# Shaping a minibinder against a Corynebacterium Lsr2 protein

A glutamine in a target loop, just after an arginine and a glycine, stood out at this site, with binder side chains and backbone gathered around it. The target was an Lsr2 family protein from Corynebacterium, possibly a single domain of it, and the binder was a 77-residue helical miniprotein. All structures and binding effects here were computed, and no binder was ever made or assayed.

Target sequence: MARRYVPQIFDDLDGTELTESDATEIHFSVDGTAYMLEVSEDNARKFHEALEPFISSATKESGRGRRRSSYRNNVSSEATKARNRAIRKWANENGYHVAPRGQIKKEIIEAYDRAHPVNKDS

Starting binder: SLRKQFEDEDGDLDWEKLEAVADDPEKAEVVADVLEDVLKNDPEKAMQMGEDLEDLLDKAEKVADAYAAAKGKKKSS

Here is the predicted structure of the unmutated complex.
Amino acid sequence: MARRYVPQIFDDLDGTELTESDATEIHFSVDGTAYMLEVSEDNARKFHEALEPFISSATKESGRGRRRSSYRNNVSSEATKARNRAIRKWANENGYHVAPRGQIKKEIIEAYDRAHPVNKDS
Amino acid sequence: SLRKQFEDEDGDLDWEKLEAVADDPEKAEVVADVLEDVLKNDPEKAMQMGEDLEDLLDKAEKVADAYAAAKGKKKSS
Repeated sequence: MARRYVPQIFDDLDGTELTESDATEIHFSVDGTAYMLEVSEDNARKFHEALEPFISSATKESGRGRRRSSYRNNVSSEATKARNRAIRKWANENGYHVAPRGQIKKEIIEAYDRAHPVNKDS
Repeated sequence: SLRKQFEDEDGDLDWEKLEAVADDPEKAEVVADVLEDVLKNDPEKAMQMGEDLEDLLDKAEKVADAYAAAKGKKKSS
């Protein structure tokens, strides 16, 4: 009989045990300090509702002083652009259906990597 | 939740649906929120989208900001 590990997830606000389907992560920042909460969907909704009066009165700063998030930089880096371009070119040449824009399917990326193994520079 | 409206059967983002509504002033904020969620919570999927995610997110943010300003969020004149 195989050993099975089942993680227990708890709501950070009230300590209630959560199922994987009910657990929601909230990522937010206050004055440049980042926080994370793992809570139920109901508590996540309460969090957003509590912030609503402040958000509706505030000026959204995204796109003005926050364009340097690390994930936004990563997705537009020259290395990422070059890799994704190479994957799409190869996929088209090898009969895969890949959209010219949007998400490259993981199976296409995996097929590309099999055809181009990592033993590059050894 | 919001992200689910734009996912296909495989759980991948439906780019055509997102792009189709990114110009809609009433939906642009939803599109921006969905793309920000992917950036924060699914960075591998964000990398699979690459620069197209950043371009669409930037576009949706600009449409949403313009709509909020026009809808009566005050701009002094």

Each design added substitutions to the parent, meaning the best binder so far, and was compared with it. Substituted positions always belong to the binder.

## The contacts with target R72 and R101

Design 1 combined E to Q at position 19, E to L at 54 and L to H at 57. E19 had formed a salt bridge with target R101 and E54 with target R72, against which L57 also rested. The predicted effect was negative, and no reliable placement of the binder emerged. Removing acidic partners from these arginines was a plausible cause.

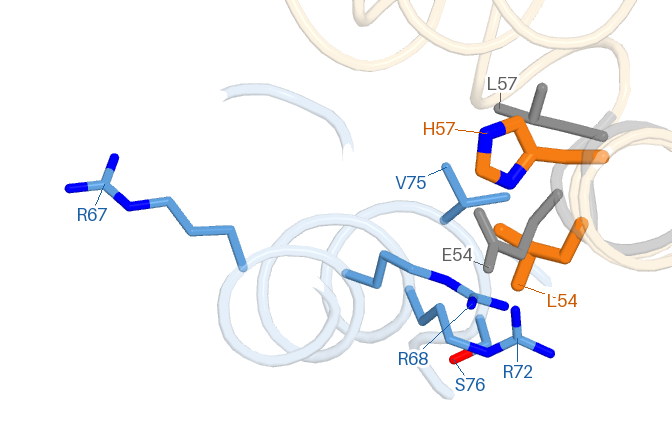
E to L at 54 and L to H at 57 near target R67, R72 and V75, with old side chains gray, new ones orange and target residues blue. The close-ups each come from a single predicted structure, whose polar contacts are dashed; a bond that most other predictions lack is treated as absent in the text.

Design 2 carried A to R at position 46, L to E at 57 and K to L at 73. A46 had grazed target V75, L57 had leaned on target R72, and K73 had no lasting partner. The calculation disfavored the set and left its docking uncertain. An extra arginine may have been unwelcome near so basic a target, or glutamate may have replaced leucine's nonpolar contact poorly.

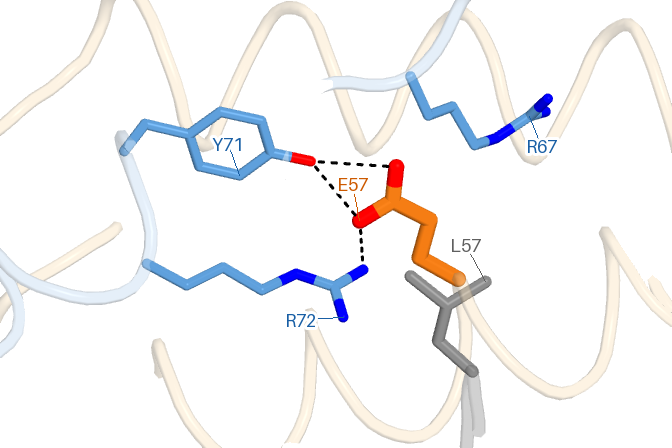
L to E at 57, with target R67, Y71 and R72.

Design 3 changed W to T at position 15 and K to Q at 62. W15 had lain against target R101 and G102, while K62 made no consistent contact. The modelled interaction got weaker, with no dependable geometry to inspect. Threonine probably could not cover the loop as a broad indole ring had.

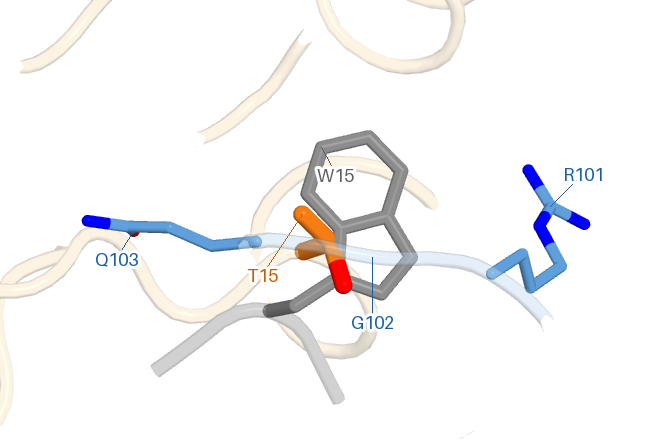
W to T at 15, with target R101, G102 and Q103.

## Binder helix 4 and the target's Q103 loop

Design 4 introduced A to K at position 46, Q to W at 48 and A to K at 68. A46 had brushed target V75, and A68 lay off the interface. Q48 had hydrogen-bonded to target Q103, paired backbones with I104 and touched I109. These substitutions were predicted to impair binding severely, and the complex could not be modelled with confidence. A bulky tryptophan may have disrupted that close polar fit, although the added lysines could also have contributed.

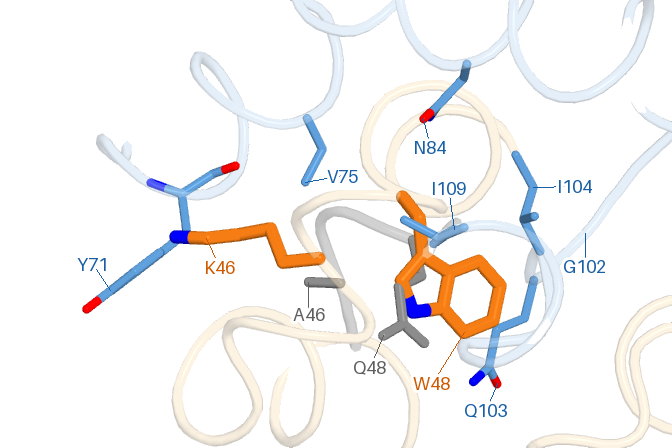
Q to W at 48 and A to K at 46, laid onto the parent's pose near target V75, Q103, I104 and I109.

In design 5, the substitutions were L to A at position 2, A to E at 20 and E to D at 29, none of which had held a target residue. Predicted binding was essentially unchanged, and the parent stayed. Positions 2 and 20 remained unengaged and D29 only skimmed target K60, consistent with changes at the margin of the site.

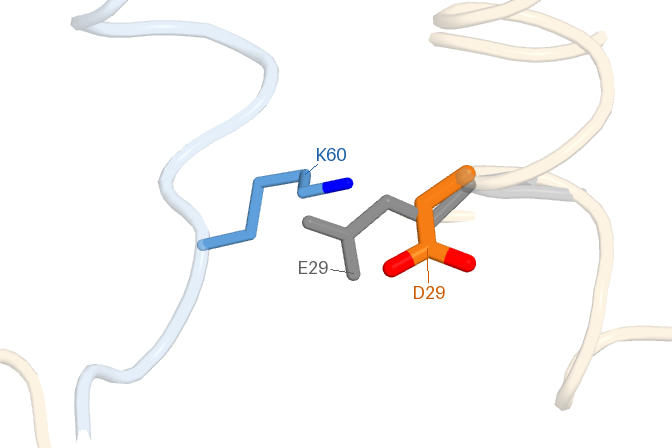
E to D at 29 beside target K60, with the old binder laid onto the new pose.

Design 6 paired M to Q at position 49 with D to A at 52. M49 had nestled against target Q103. D52 had formed a salt bridge with target R88, touched R101 and hydrogen-bonded to the G102 backbone. The pair was expected to hurt greatly, and no trustworthy pose was found. Alanine can supply neither charge nor a side-chain hydrogen bond, making D52 a natural suspect, though its loss was not isolated.

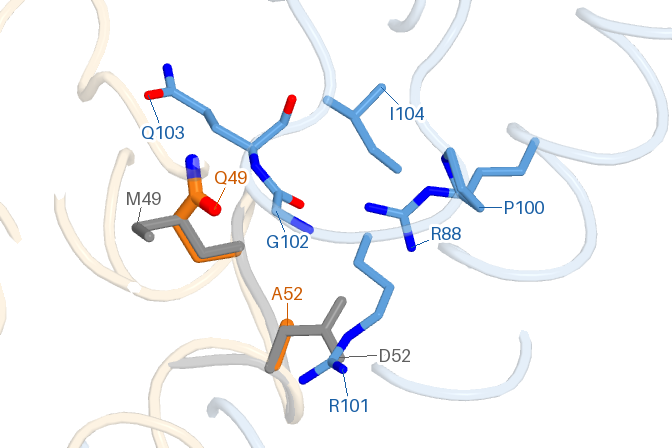
D to A at 52 and M to Q at 49, laid onto the parent's pose near target R88, R101, G102 and Q103.

Design 7 brought K to N at position 40, M to Y at 49 and D to W at 58. K40 had been unengaged, M49 had contacted target Q103, and D58 had just reached target R72. The calculation strongly disfavored this design, whose placement was unresolved. Rigid aromatic rings may have fitted badly where a flexible methionine and a small acid had been.

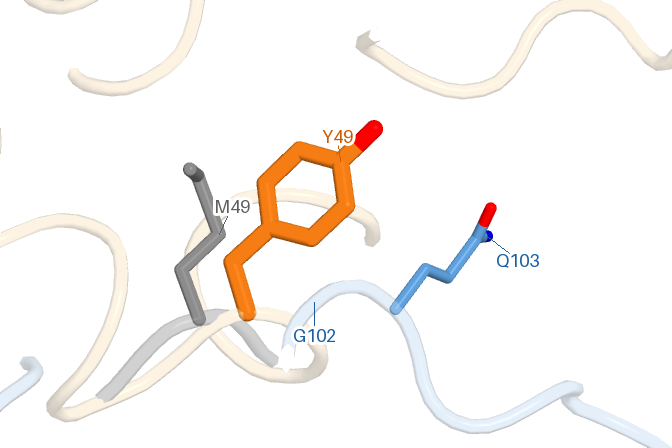
M to Y at 49, with target G102 and Q103.

## Binder helices 3 and 5 along target Y71 and V75

Design 8 shortened two side chains, E to D at position 36 and L to G at 39. E36 had formed a salt bridge with target R72, and L39 had rested on target Y71, R72 and V75. The modelled interaction got stronger, and this design became the parent.

The binder shifted: D36 met target R67 and hydrogen-bonded to Y71, which G39 hardly reached. Binder E29 and A32 also engaged target R67, and binder E44 reached target K106, while binder K45 left target Q103. Less bulk may have let helix 3 settle along the basic stretch, but neither substitution could be credited alone.

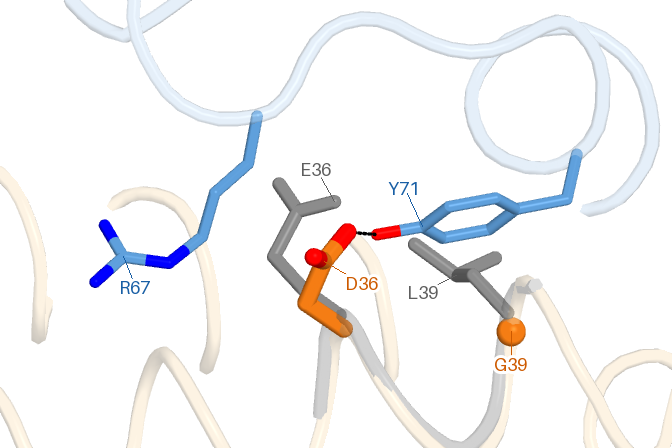
E to D at 36 and L to G at 39 near target R67 and Y71, with the old binder laid onto the new pose.

Design 9 contained M to L at position 49, L to Y at 57 and K to E at 71. M49 had touched target Q103, L57 now lay against target Y71 and R72, and binder K71 was free. The predicted effect was strongly negative, with no convincing docked arrangement. Branching at 49 or extra bulk at 57 could have spoiled the fit.

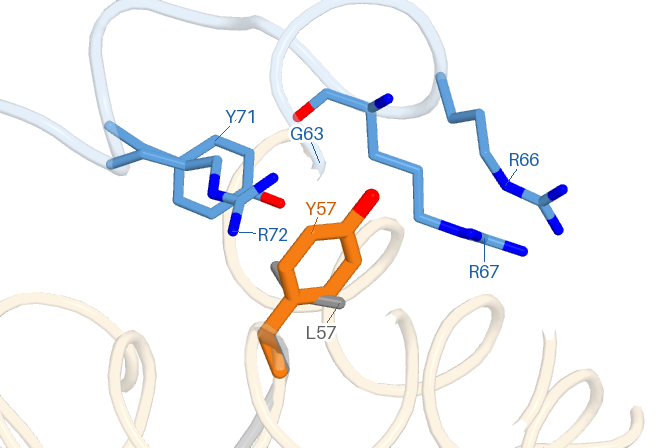
L to Y at 57, laid onto the parent's pose near target R67, Y71 and R72.

Design 10 made G to E at position 39, E to G at 51 and S to K at 76. G39 had been in faint contact with target Y71, and binder S76 had no regular partner. E51 had shared a backbone hydrogen bond with target V75 and touched K81. The modelled interaction got much weaker, and the pose became uncertain. Restoring a side chain at 39 may have crowded Y71, though the combination left that unproven.

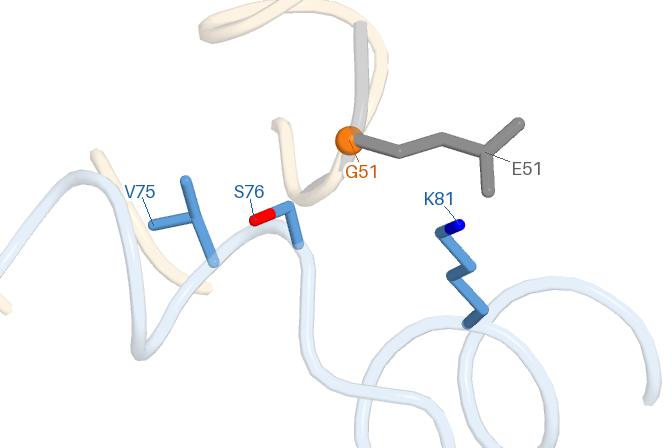
E to G at 51, laid onto the parent's pose near target V75, S76 and K81.

Design 11 used D to E at position 36, K to E at 40 and E to D at 51. D36 had engaged target R67 and Y71, K40 had rested on Y71, and E51 had met target V75 and K81. The set was predicted to impair binding. E40 and D51 preserved their predecessors' contacts, but E36 lost R67 and the Y71 hydrogen bond. Binder E29 and A32 also left target R67, and binder E19 lost target R101, although K45 regained target Q103. The shorter acid at 36 probably suited this pose better.

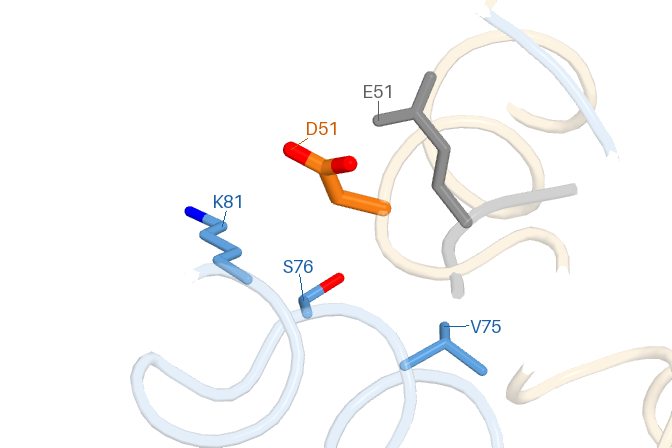
E to D at 51, with target V75, S76 and K81.

Design 12 changed W to L at position 15, E to R at 29 and M to T at 47. W15 had covered target G102, and E29 had formed salt bridges with target R66 and R67. M47 had lain across target N74, V75 and T80, its backbone bonded to N84. The calculation disfavored the result.

In a shifted pose, L15 touched target R101 and G102, T47 kept only the N84 bond, and R29 merely brushed target S62 and G63. Binder A32, D33 and D36 all lost target R67. Charge repulsion at 29 and lost nonpolar surface at 47 were both likely contributors.

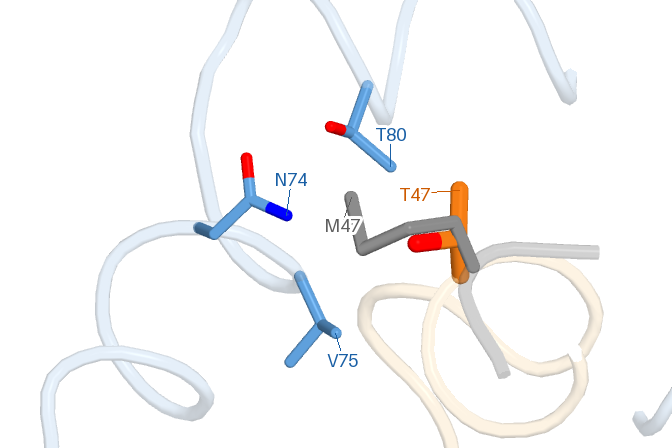
M to T at 47, with target N74, V75 and T80.

## The target's R64 to R67 stretch and Q103

Design 13 combined E to D at position 29, E to G at 51 and K to D at 62. E29 had paired with target R66 and R67, E51 had contacted target V75 and K81, and K62 had no partner. These substitutions were predicted to improve binding, giving a new parent.

D29 touched target K60 and held R67 by a salt bridge and a backbone hydrogen bond, while D62 gained a salt bridge to target R64. Binder D33 and K40 picked up target R66, and K45 returned to target Q103, though M47 lost target N74. G51 kept the backbone bond to target V75, which needs no side chain, so glycine here was unlikely to explain design 10 alone. Better charge matching plausibly drove the gain.

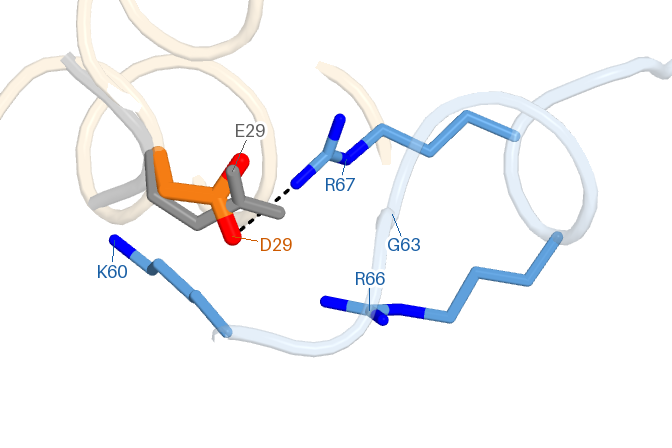
E to D at 29 near target K60, R66 and R67, with the old binder laid onto the new pose.

Design 14 carried V to A at position 34, K to Q at 45 and D to E at 58. V34 had no target partner, K45 had touched target Q103, and D58 now had a salt bridge to target R64. The predicted effect was negative. A34 stayed unengaged, Q45 still touched Q103, and E58 only grazed target R64 and R72. Binder D12, L13 and Q48 each lost a contact with Q103. The smaller residue at 34 may have loosened the binder's own packing.

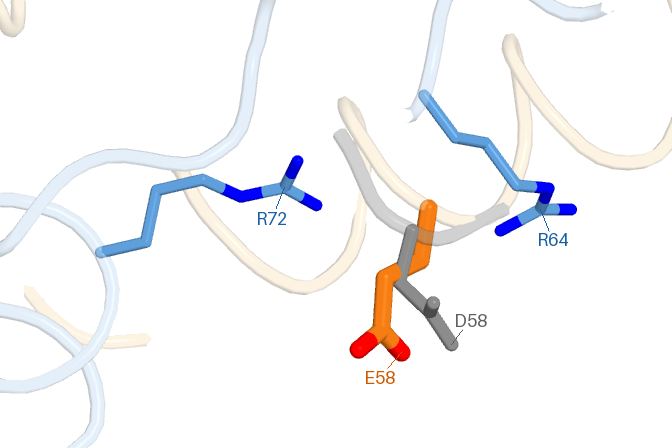
D to E at 58, with target R64 and R72.

Design 15 repeated K to Q at position 45 and D to E at 58, this time with A to E at 20. Again K45 had touched target Q103 and D58 had paired with target R64, while A20 was unengaged. The calculation favored this combination, and it became the parent.

Q45 now hydrogen-bonded to target Q103, although binder D12 and L13 lost their bonds to it. E58 again only skimmed target R64 and R72, and E20 touched nothing consistently. The difference from design 14 lay in retaining V34 and adding E20, so direct contacts at those positions did not explain it. Internal packing or overall negative charge might have.

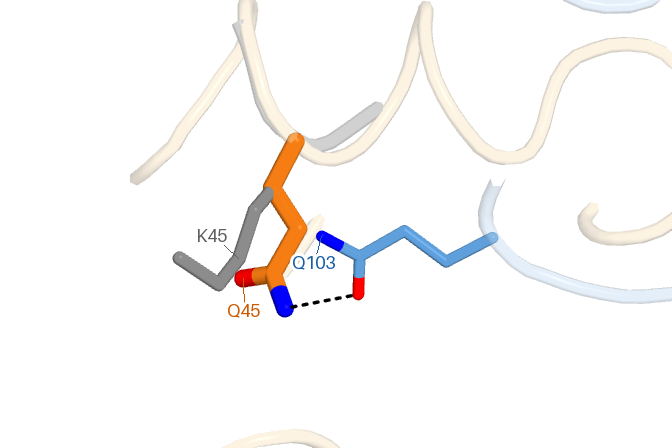
K to Q at 45, with target Q103.

Design 16 made E to Q at position 19, D to R at 33 and E to Y at 61. All had formed salt bridges with the target: E19 with R101, D33 with R66 and R67, and E61 with R64, R67 and R72. The substitutions were expected to hurt badly. Q19 and R33 held nothing, and Y61 scarcely reached R72. Binder L53 gained target V75, but D29 lost its hold on target K60 and its backbone bond to R67. Stripping acids from an arginine-rich surface was the likely cause.

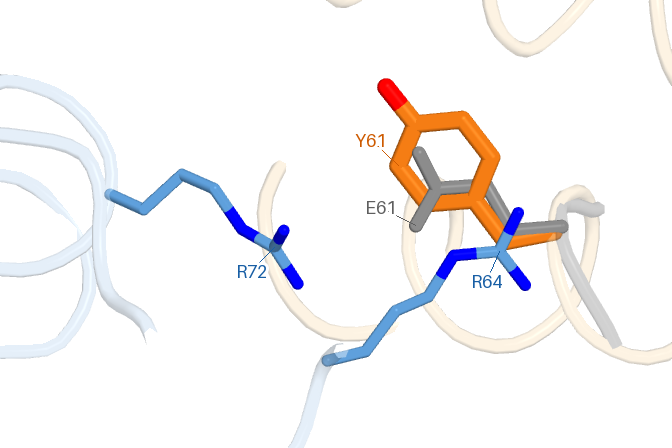
E to Y at 61 near target R64 and R72, with the old binder laid onto the new pose.

## What the target asked of a binder

Design 15 was the best overall, with a confidently modelled interface and far better predicted binding than the start. It carried the substitutions of designs 8, 13 and 15.

Final binder: SLRKQFEDEDGDLDWEKLEEVADDPEKADVVADVLDDVGKNDPEQAMQMGGDLEDLLEKAEDVADAYAAAKGKKKSS

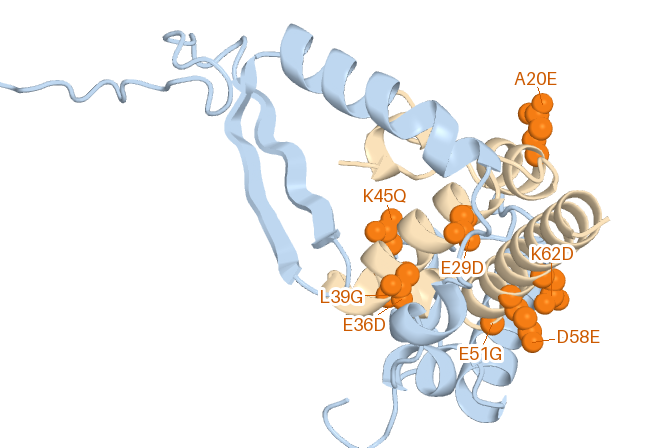
The final complex, with the target pale blue, the binder pale orange and side chains that differ from the start as orange spheres.

The predictions favored acids facing the target's basic residues. Binder D29, D33, E61, D62 and D65 lined the target stretch from K60 to R67. Binder E54 paired with target R72, D52 with R88, E19 with R101, D12 with K105 and E44 with K106. Near target Y71, the calculation preferred the compact combination of binder D36 and G39.

At the target's R101 to I104 loop, the favored binder offered glutamines at 45 and 48 for hydrogen bonds, with W15 and M49 for close packing. Binder M47 covered target V75 and T80, and L57 rested on target R72. Position 51 contributed through its backbone and tolerated glycine.

The predictions argued against arginine at binder positions 29 and 33, basic residues at 46, aromatic rings at 48, 49, 57, 58 or 61, and neutralizing the paired acids. Every design that replaced W15, M49 or L57 was disfavored. Because substitutions always came in groups, these preferences were firmer for combinations than for any single position.